The binder covered a surface of the DUF6970 domain-containing protein from Bacteroidota made up of one side of a helix, the aromatic and proline-bearing loop after it, a strand phenylalanine, and further loops carrying an aspartate, cysteines and tyrosines. All structures and outcomes here were predicted by a model, and none has been tested experimentally.

Target sequence: MLLLILQSQSCNKERPVRVPGCIQDKIEAIQQFPKYNPPATVRRYLYRNNYVYLFSSDCCDQFNYVYDKNCAIICAPSGGISGKGDGRCSNFFTVATEETLIWQDTR

The binder was a nanobody, numbered sequentially rather than by an antibody scheme, and it started as: QVQLVESGGGVVQPGRSLRLSCAASGFTFIIVQMGWYRQAPGKQRELVASISSGDGRINYADSVKGRFTISRDNSKNTMYLQMNSLKPEDTAVYYCATLVNFGGGISSYWGQGTQVTVSS

A model of the two together, with the target as the first chain:
Amino acid sequence: MLLLILQSQSCNKERPVRVPGCIQDKIEAIQQFPKYNPPATVRRYLYRNNYVYLFSSDCCDQFNYVYDKNCAIICAPSGGISGKGDGRCSNFFTVATEETLIWQDTR
Amino acid sequence: QVQLVESGGGVVQPGRSLRLSCAASGFTFIIVQMGWYRQAPGKQRELVASISSGDGRINYADSVKGRFTISRDNSKNTMYLQMNSLKPEDTAVYYCATLVNFGGGISSYWGQGTQVTVSS
Repeated sequence: MLLLILQSQSCNKERPVRVPGCIQDKIEAIQQFPKYNPPATVRRYLYRNNYVYLFSSDCCDQFNYVYDKNCAIICAPSGGISGKGDGRCSNFFTVATEETLIWQDTR
Repeated sequence: QVQLVESGGGVVQPGRSLRLSCAASGFTFIIVQMGWYRQAPGKQRELVASISSGDGRINYADSVKGRFTISRDNSKNTMYLQMNSLKPEDTAVYYCATLVNFGGGISSYWGQGTQVTVSS
């Protein structure tokens, strides 16, 4: 009596790099408009055991916001008139790790 | 809620002028950029003109440079597109659009469109 092993999944299958859907939606909104000065970037960090996403802003004096995976604003660690963000996470760049460039506007 | 309402479209002869207006309301957000886009039948939507809010940087499509002028009146939350020396190839639906950045994140908003027809 032969037992059939059903395996439809393979370890060889590569997955595309995943970005949360709402983060991708923000990137697509930026791409519908002329590129930023300086060109826009999105960087992912590990922050307080969660992946978070830092969006750079268009010129000038705008906050660079960090979003969680559900696109809720956590804080702005940089930008604004002072360049020091909104004051809610002054130590962000000291504490955050695993900096990863997710997207850069190369247009 | 954000609303953009275009006006000023119509039918004109080649060489004439039109002025489009985009009235913006419901904004509790920072506008990053504003712009005019157009879509002709069977073509993709294209940028016509834009203004960046931070530094006032203006972009024009090559096909409209020297003929179209974008401007903004912040006191009225209104953006304008002055279209001079109109040509038949300018015939399209014109859309006002904004890119905003606020607590819910980065988003774009689009108007319903206004028809511009340039014909002999």

At the start, the binder's CDR3 lay against the helix and its neighboring loop, with L99 contacting target A29, I30, F33 and Y36, and I106 contacting target K26, I30 and F55. Binder Q33, A97 and S108 also met target F33, while binder L47 and S50 rested on target P34. In CDR2, R57 formed a salt bridge with target D58.

The first mutant, T98I in CDR3, scored far below the starting design. The threonine had only grazed target F33, yet with isoleucine the model could not place the binder with confidence. So small a contact did not explain the result, though the threonine may have supported the base of the loop.

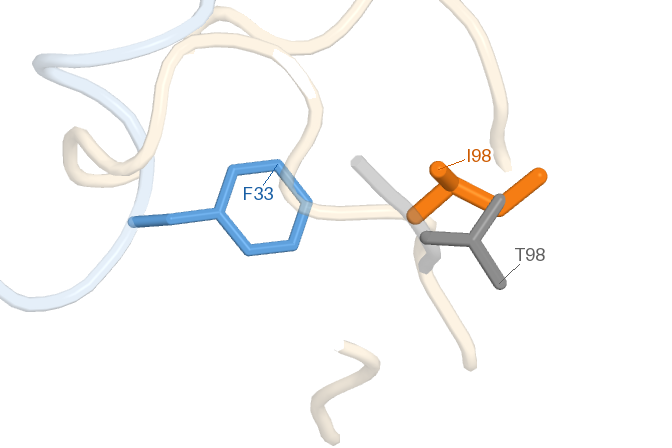
T98I is shown near target F33, with the mutant laid onto the earlier pose, the old side chain gray, the new one orange and the target blue. Here and below, any dashes link polar atoms that lie close in one sampled model; the text follows the consensus of the predictions, so the two can differ.

With G105R, also in CDR3, predicted binding was weaker. The glycine had brushed target K26 and Y67, and the arginine touched K26 and I73 just as lightly. The backbone hydrogen bond of binder G104 moved from target K26 to Y67, and binder N101 and I106 lost their packing on target Y65 and K26, respectively. New packing of binder R57 on target N37 apparently did not offset the disturbed loop.

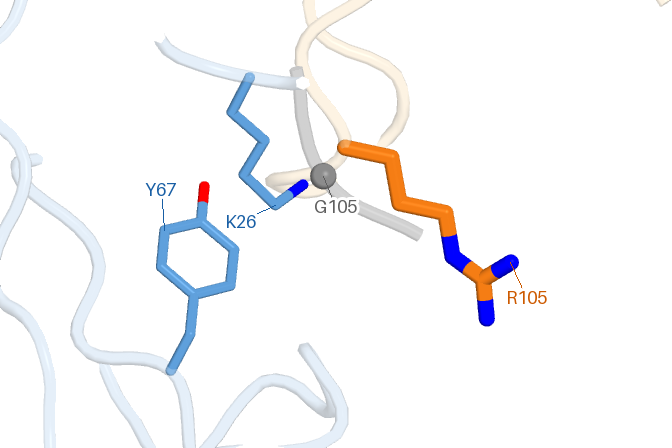
G105R is shown with target K26 and Y67.

V32F in CDR1 made the nanobody far less likely to bind, by the model. The valine had sat at the fringe of target Y36, D58 and Q62, and phenylalanine left no reliably modelled complex. A rigid aromatic ring was probably too large for the space.

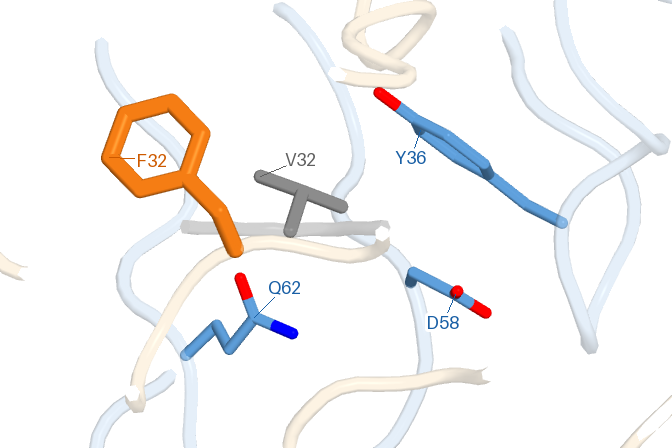
V32F is laid onto the earlier pose beside target Y36, D58 and Q62.

V32I improved predicted binding and became the running best. Isoleucine keeps valine's branched shape and adds one carbon, and it turned a glancing contact with target Y36 into full packing. That fit seemingly outweighed the loss of binder N101's packing on target Y65 and binder G104's hydrogen bond to target K26.

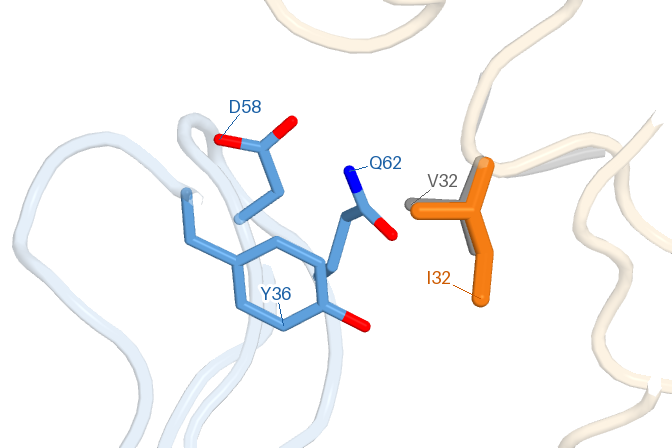
V32I is shown with target Y36, D58 and Q62.

On that background, D55L in CDR2 greatly reduced predicted binding. The aspartate had lain against target C59, whereas leucine found no lasting partner, and binder N59 came off target P34. Aspartate often stabilizes tight turns, so the mutation may have altered the shape of CDR2.

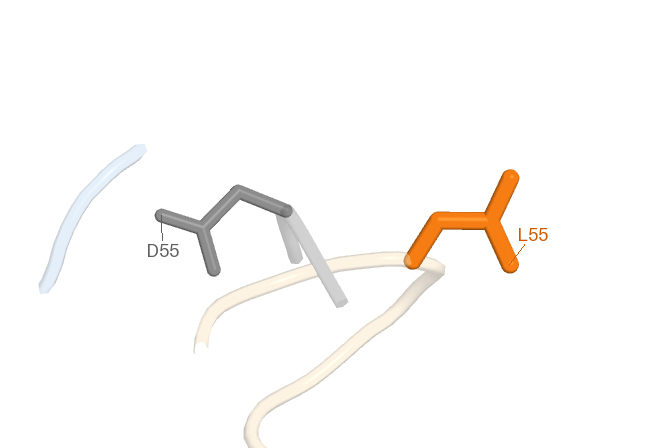
D55L is shown with the old binder laid onto the new pose and no target residue near enough to draw.

D55Y scored far below the running best as well. The tyrosine only skimmed target C59 and C60, and binder L99 lost its contact with target Y36. With aliphatic and aromatic replacements faring alike, the position seemed to suit a small polar or acidic residue.

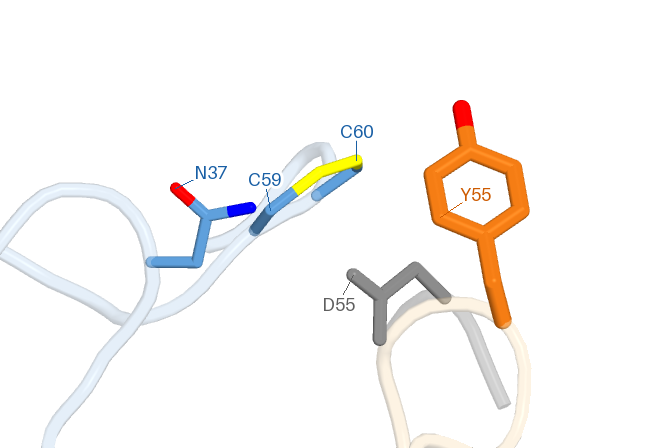
D55Y is shown with target N37, C59 and C60.

Q33N in CDR1 left predicted binding about the same and was not kept. The shorter amide still packed against target F33 but gave up glutamine's hydrogen bonds to target D58 and the P34 backbone, while binder L99 left target Y36. Those bonds were evidently worth little on balance, perhaps because polar groups must shed water to form them.

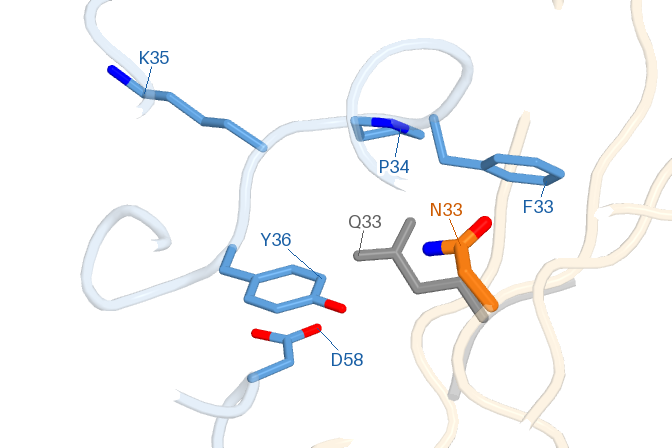
Q33N is shown with target F33, P34, K35, Y36 and D58.

Predicted binding was much weaker with L99T in CDR3. The leucine had spanned target A29, I30, F33 and Y36, and with threonine the binder's placement became uncertain. A short, partly polar side chain probably could not fill this hydrophobic patch between helix and loop.

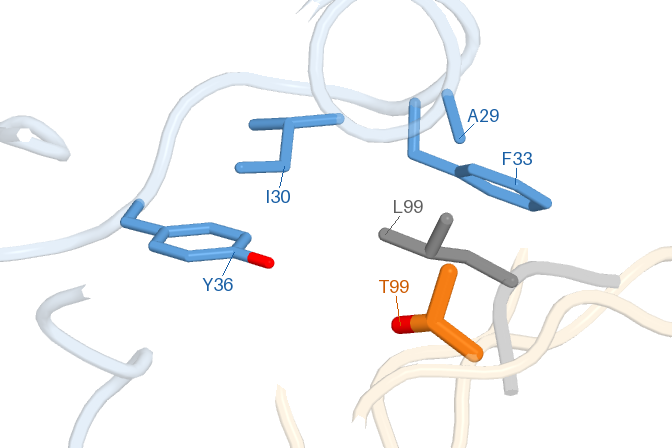
L99T is shown with target A29, I30, F33 and Y36.

The CDR2 mutant R57T scored far below the running best. The salt bridge to target D58 disappeared, and threonine made no consistent contact in its place. Binder Q33 also lost its hydrogen bond to that aspartate, and binder D55 and L99 parted from target C59 and Y36, suggesting that the arginine had steadied a wider area.

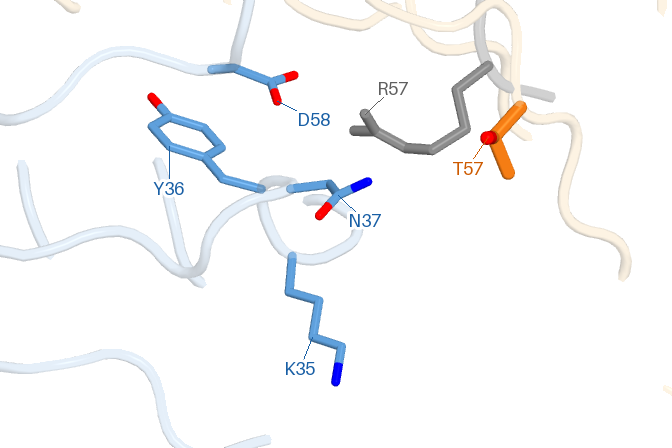
R57T is shown with target K35, Y36, N37 and D58.

R57Y, too, was far less likely to bind, by the model, which found no dependable arrangement for the complex. Tyrosine offers length and a hydroxyl but no positive charge for target D58, so size alone appeared to be no substitute for arginine.

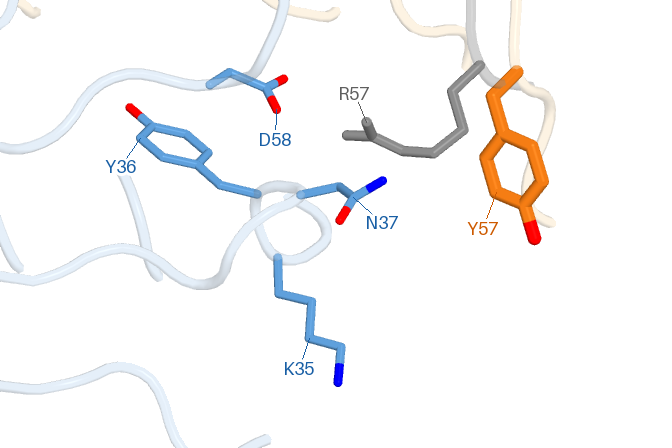
R57Y is shown with target K35, Y36, N37 and D58.

N101W in CDR3 sharply reduced predicted binding. The asparagine had made only light contact with target Y65 and Y67, while tryptophan packed against Y65 and I73. However, binder I106 lost its packing on target K26. The large ring may have gained its contacts at the expense of the rest of the loop.

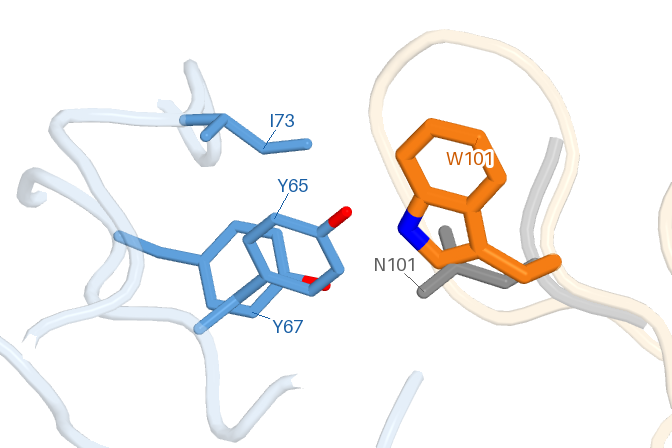
N101W is shown with target Y65, Y67 and I73.

With F102G, next along CDR3, predicted binding was stronger, and the mutation joined V32I in the running best. The phenylalanine had had no regular partner on the target, and glycine merely brushed target I73. The gains lay nearby: binder N101 packed on target Y65 again, and the backbones of binder G104 and I106 hydrogen-bonded to target K26 and Y67, respectively. Glycine's flexibility plausibly let the loop settle onto the surface.

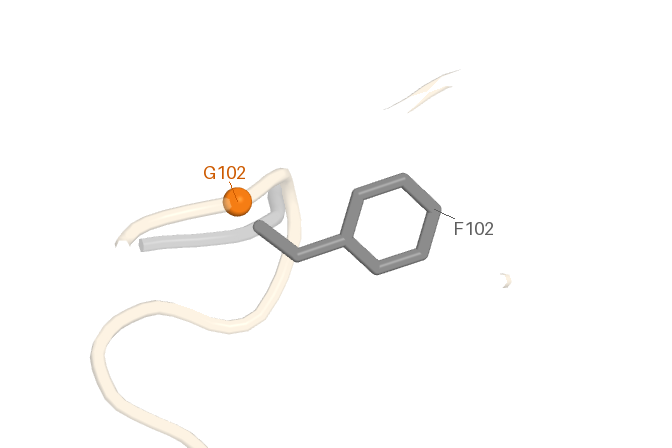
F102G is shown with no target residue near enough to draw.

R57K scored below this new running best. The arginine had packed on target N37 and paired with D58, but lysine held neither contact despite its charge. Binder Q33, L99 and G104 lost their respective contacts with target D58, Y36 and K26, although binder W110 gained packing on target F33. Arginine's longer reach and flat, forked tip thus seemed to matter alongside its charge.

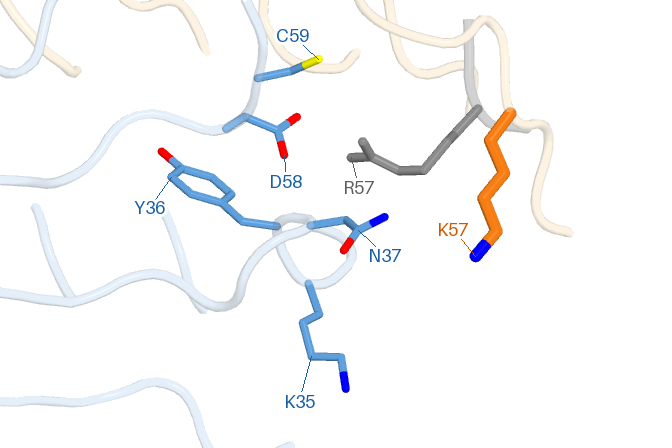
R57K is shown with target K35, Y36, N37, D58 and C59.

Q33I improved predicted binding and was carried forward with V32I/F102G. Glutamine had packed on target F33 and hydrogen-bonded to D58 and the P34 backbone, whereas isoleucine packed against the rings of F33, P34 and Y36. As with asparagine, the hydrogen bonds appeared dispensable, and here broader nonpolar contact probably supplied the gain.

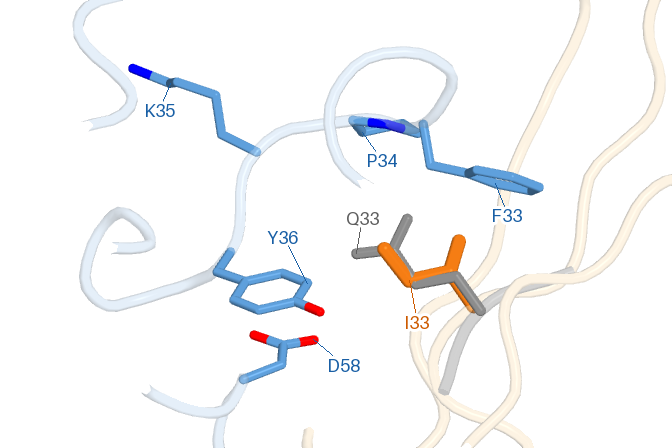
Q33I is shown with target F33, P34, K35, Y36 and D58.

N101L scored about level with the running best, which stayed as it was. Leucine lay against target Y65 just as asparagine had, and binder D55 regained contact with target C59. The position seemed to accept a medium-sized side chain, polar or not, more readily than tryptophan.

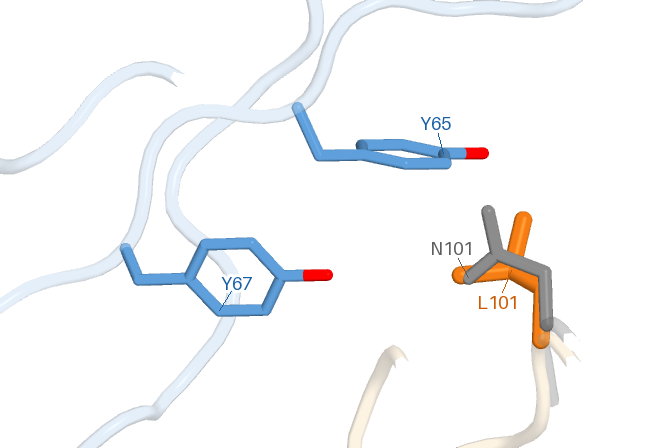
N101L is shown with target Y65 and Y67.

G105M made predicted binding much weaker. The glycine had lightly touched target K26, Y67 and I73, and methionine grazed only K26. Binder I106 lost its backbone hydrogen bond to target K26 and its packing on F55, and binder N101 left target Y65. New contacts from binder D55 to target C59 and from the binder's G104 backbone to target Y67 evidently did not compensate.

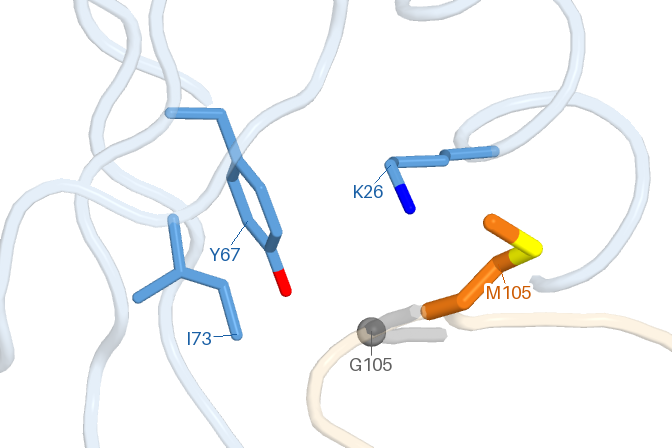
G105M is shown with target K26, Y67 and I73.

The G105L mutant was also far less likely to bind, by the model. Leucine made only marginal contact with target K26, C71 and I73. Binder G104 and I106 both lost their backbone hydrogen bonds to target K26. As with arginine and methionine, G104 bonded to target Y67 and binder N101 came off target Y65, which suggested that a side chain here forced the loop into another shape.

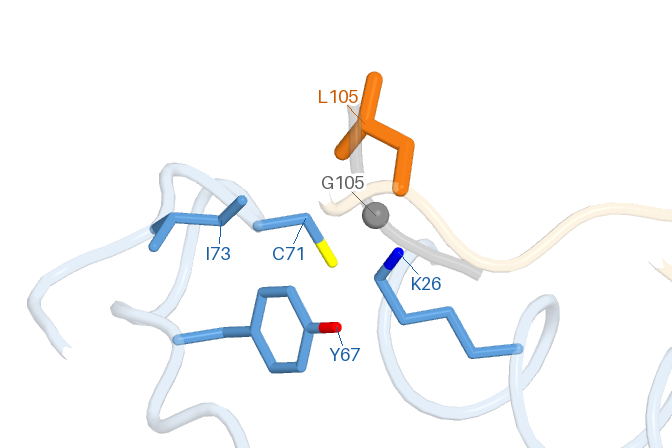
G105L is shown with target K26, Y67, C71 and I73.

The best design overall carried V32I/Q33I/F102G. It scored far above the start, and its interface was predicted with confidence.

Its sequence was: QVQLVESGGGVVQPGRSLRLSCAASGFTFIIIIMGWYRQAPGKQRELVASISSGDGRINYADSVKGRFTISRDNSKNTMYLQMNSLKPEDTAVYYCATLVNGGGGISSYWGQGTQVTVSS

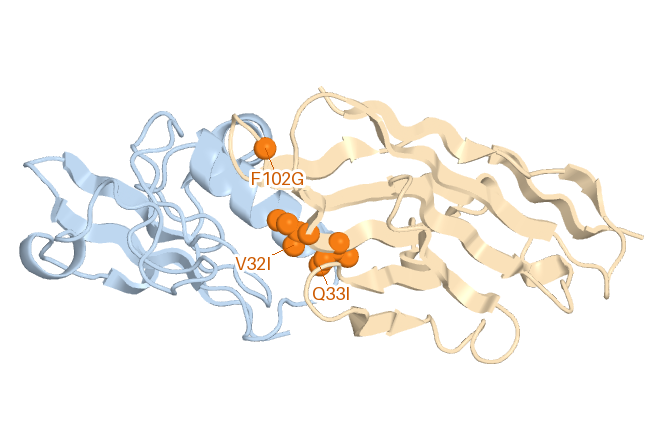
The whole final complex is shown with the target pale blue, the binder pale orange and the side chains that differ from the start as orange spheres.

Taken together, the predictions favored a binder that covered target F33, P34 and Y36 with branched aliphatic side chains: isoleucine at binder positions 32 and 33, and leucine at 99, which also reached the helix. Binder Y37, L47, S50, N59, A97, S108 and W110 completed this part of the interface, though they were never varied. Beside it, target D58 was best matched by arginine at binder position 57. Aspartate was preferred at binder position 55, although its contact with target C59 was absent from the final complex.

In CDR3, the predictions favored glycine at 102 and 105, probably so that the backbone could hydrogen-bond to target K26 and Y67 while binder I106 packed on target I30 and F55. Either asparagine or leucine at binder position 101 served against target Y65. The binder changes to avoid, by the model, were a large ring at 32 or 101, a bulky residue at 55 or 105, isoleucine at 98, a short polar residue at 99, and replacement of R57, even by lysine.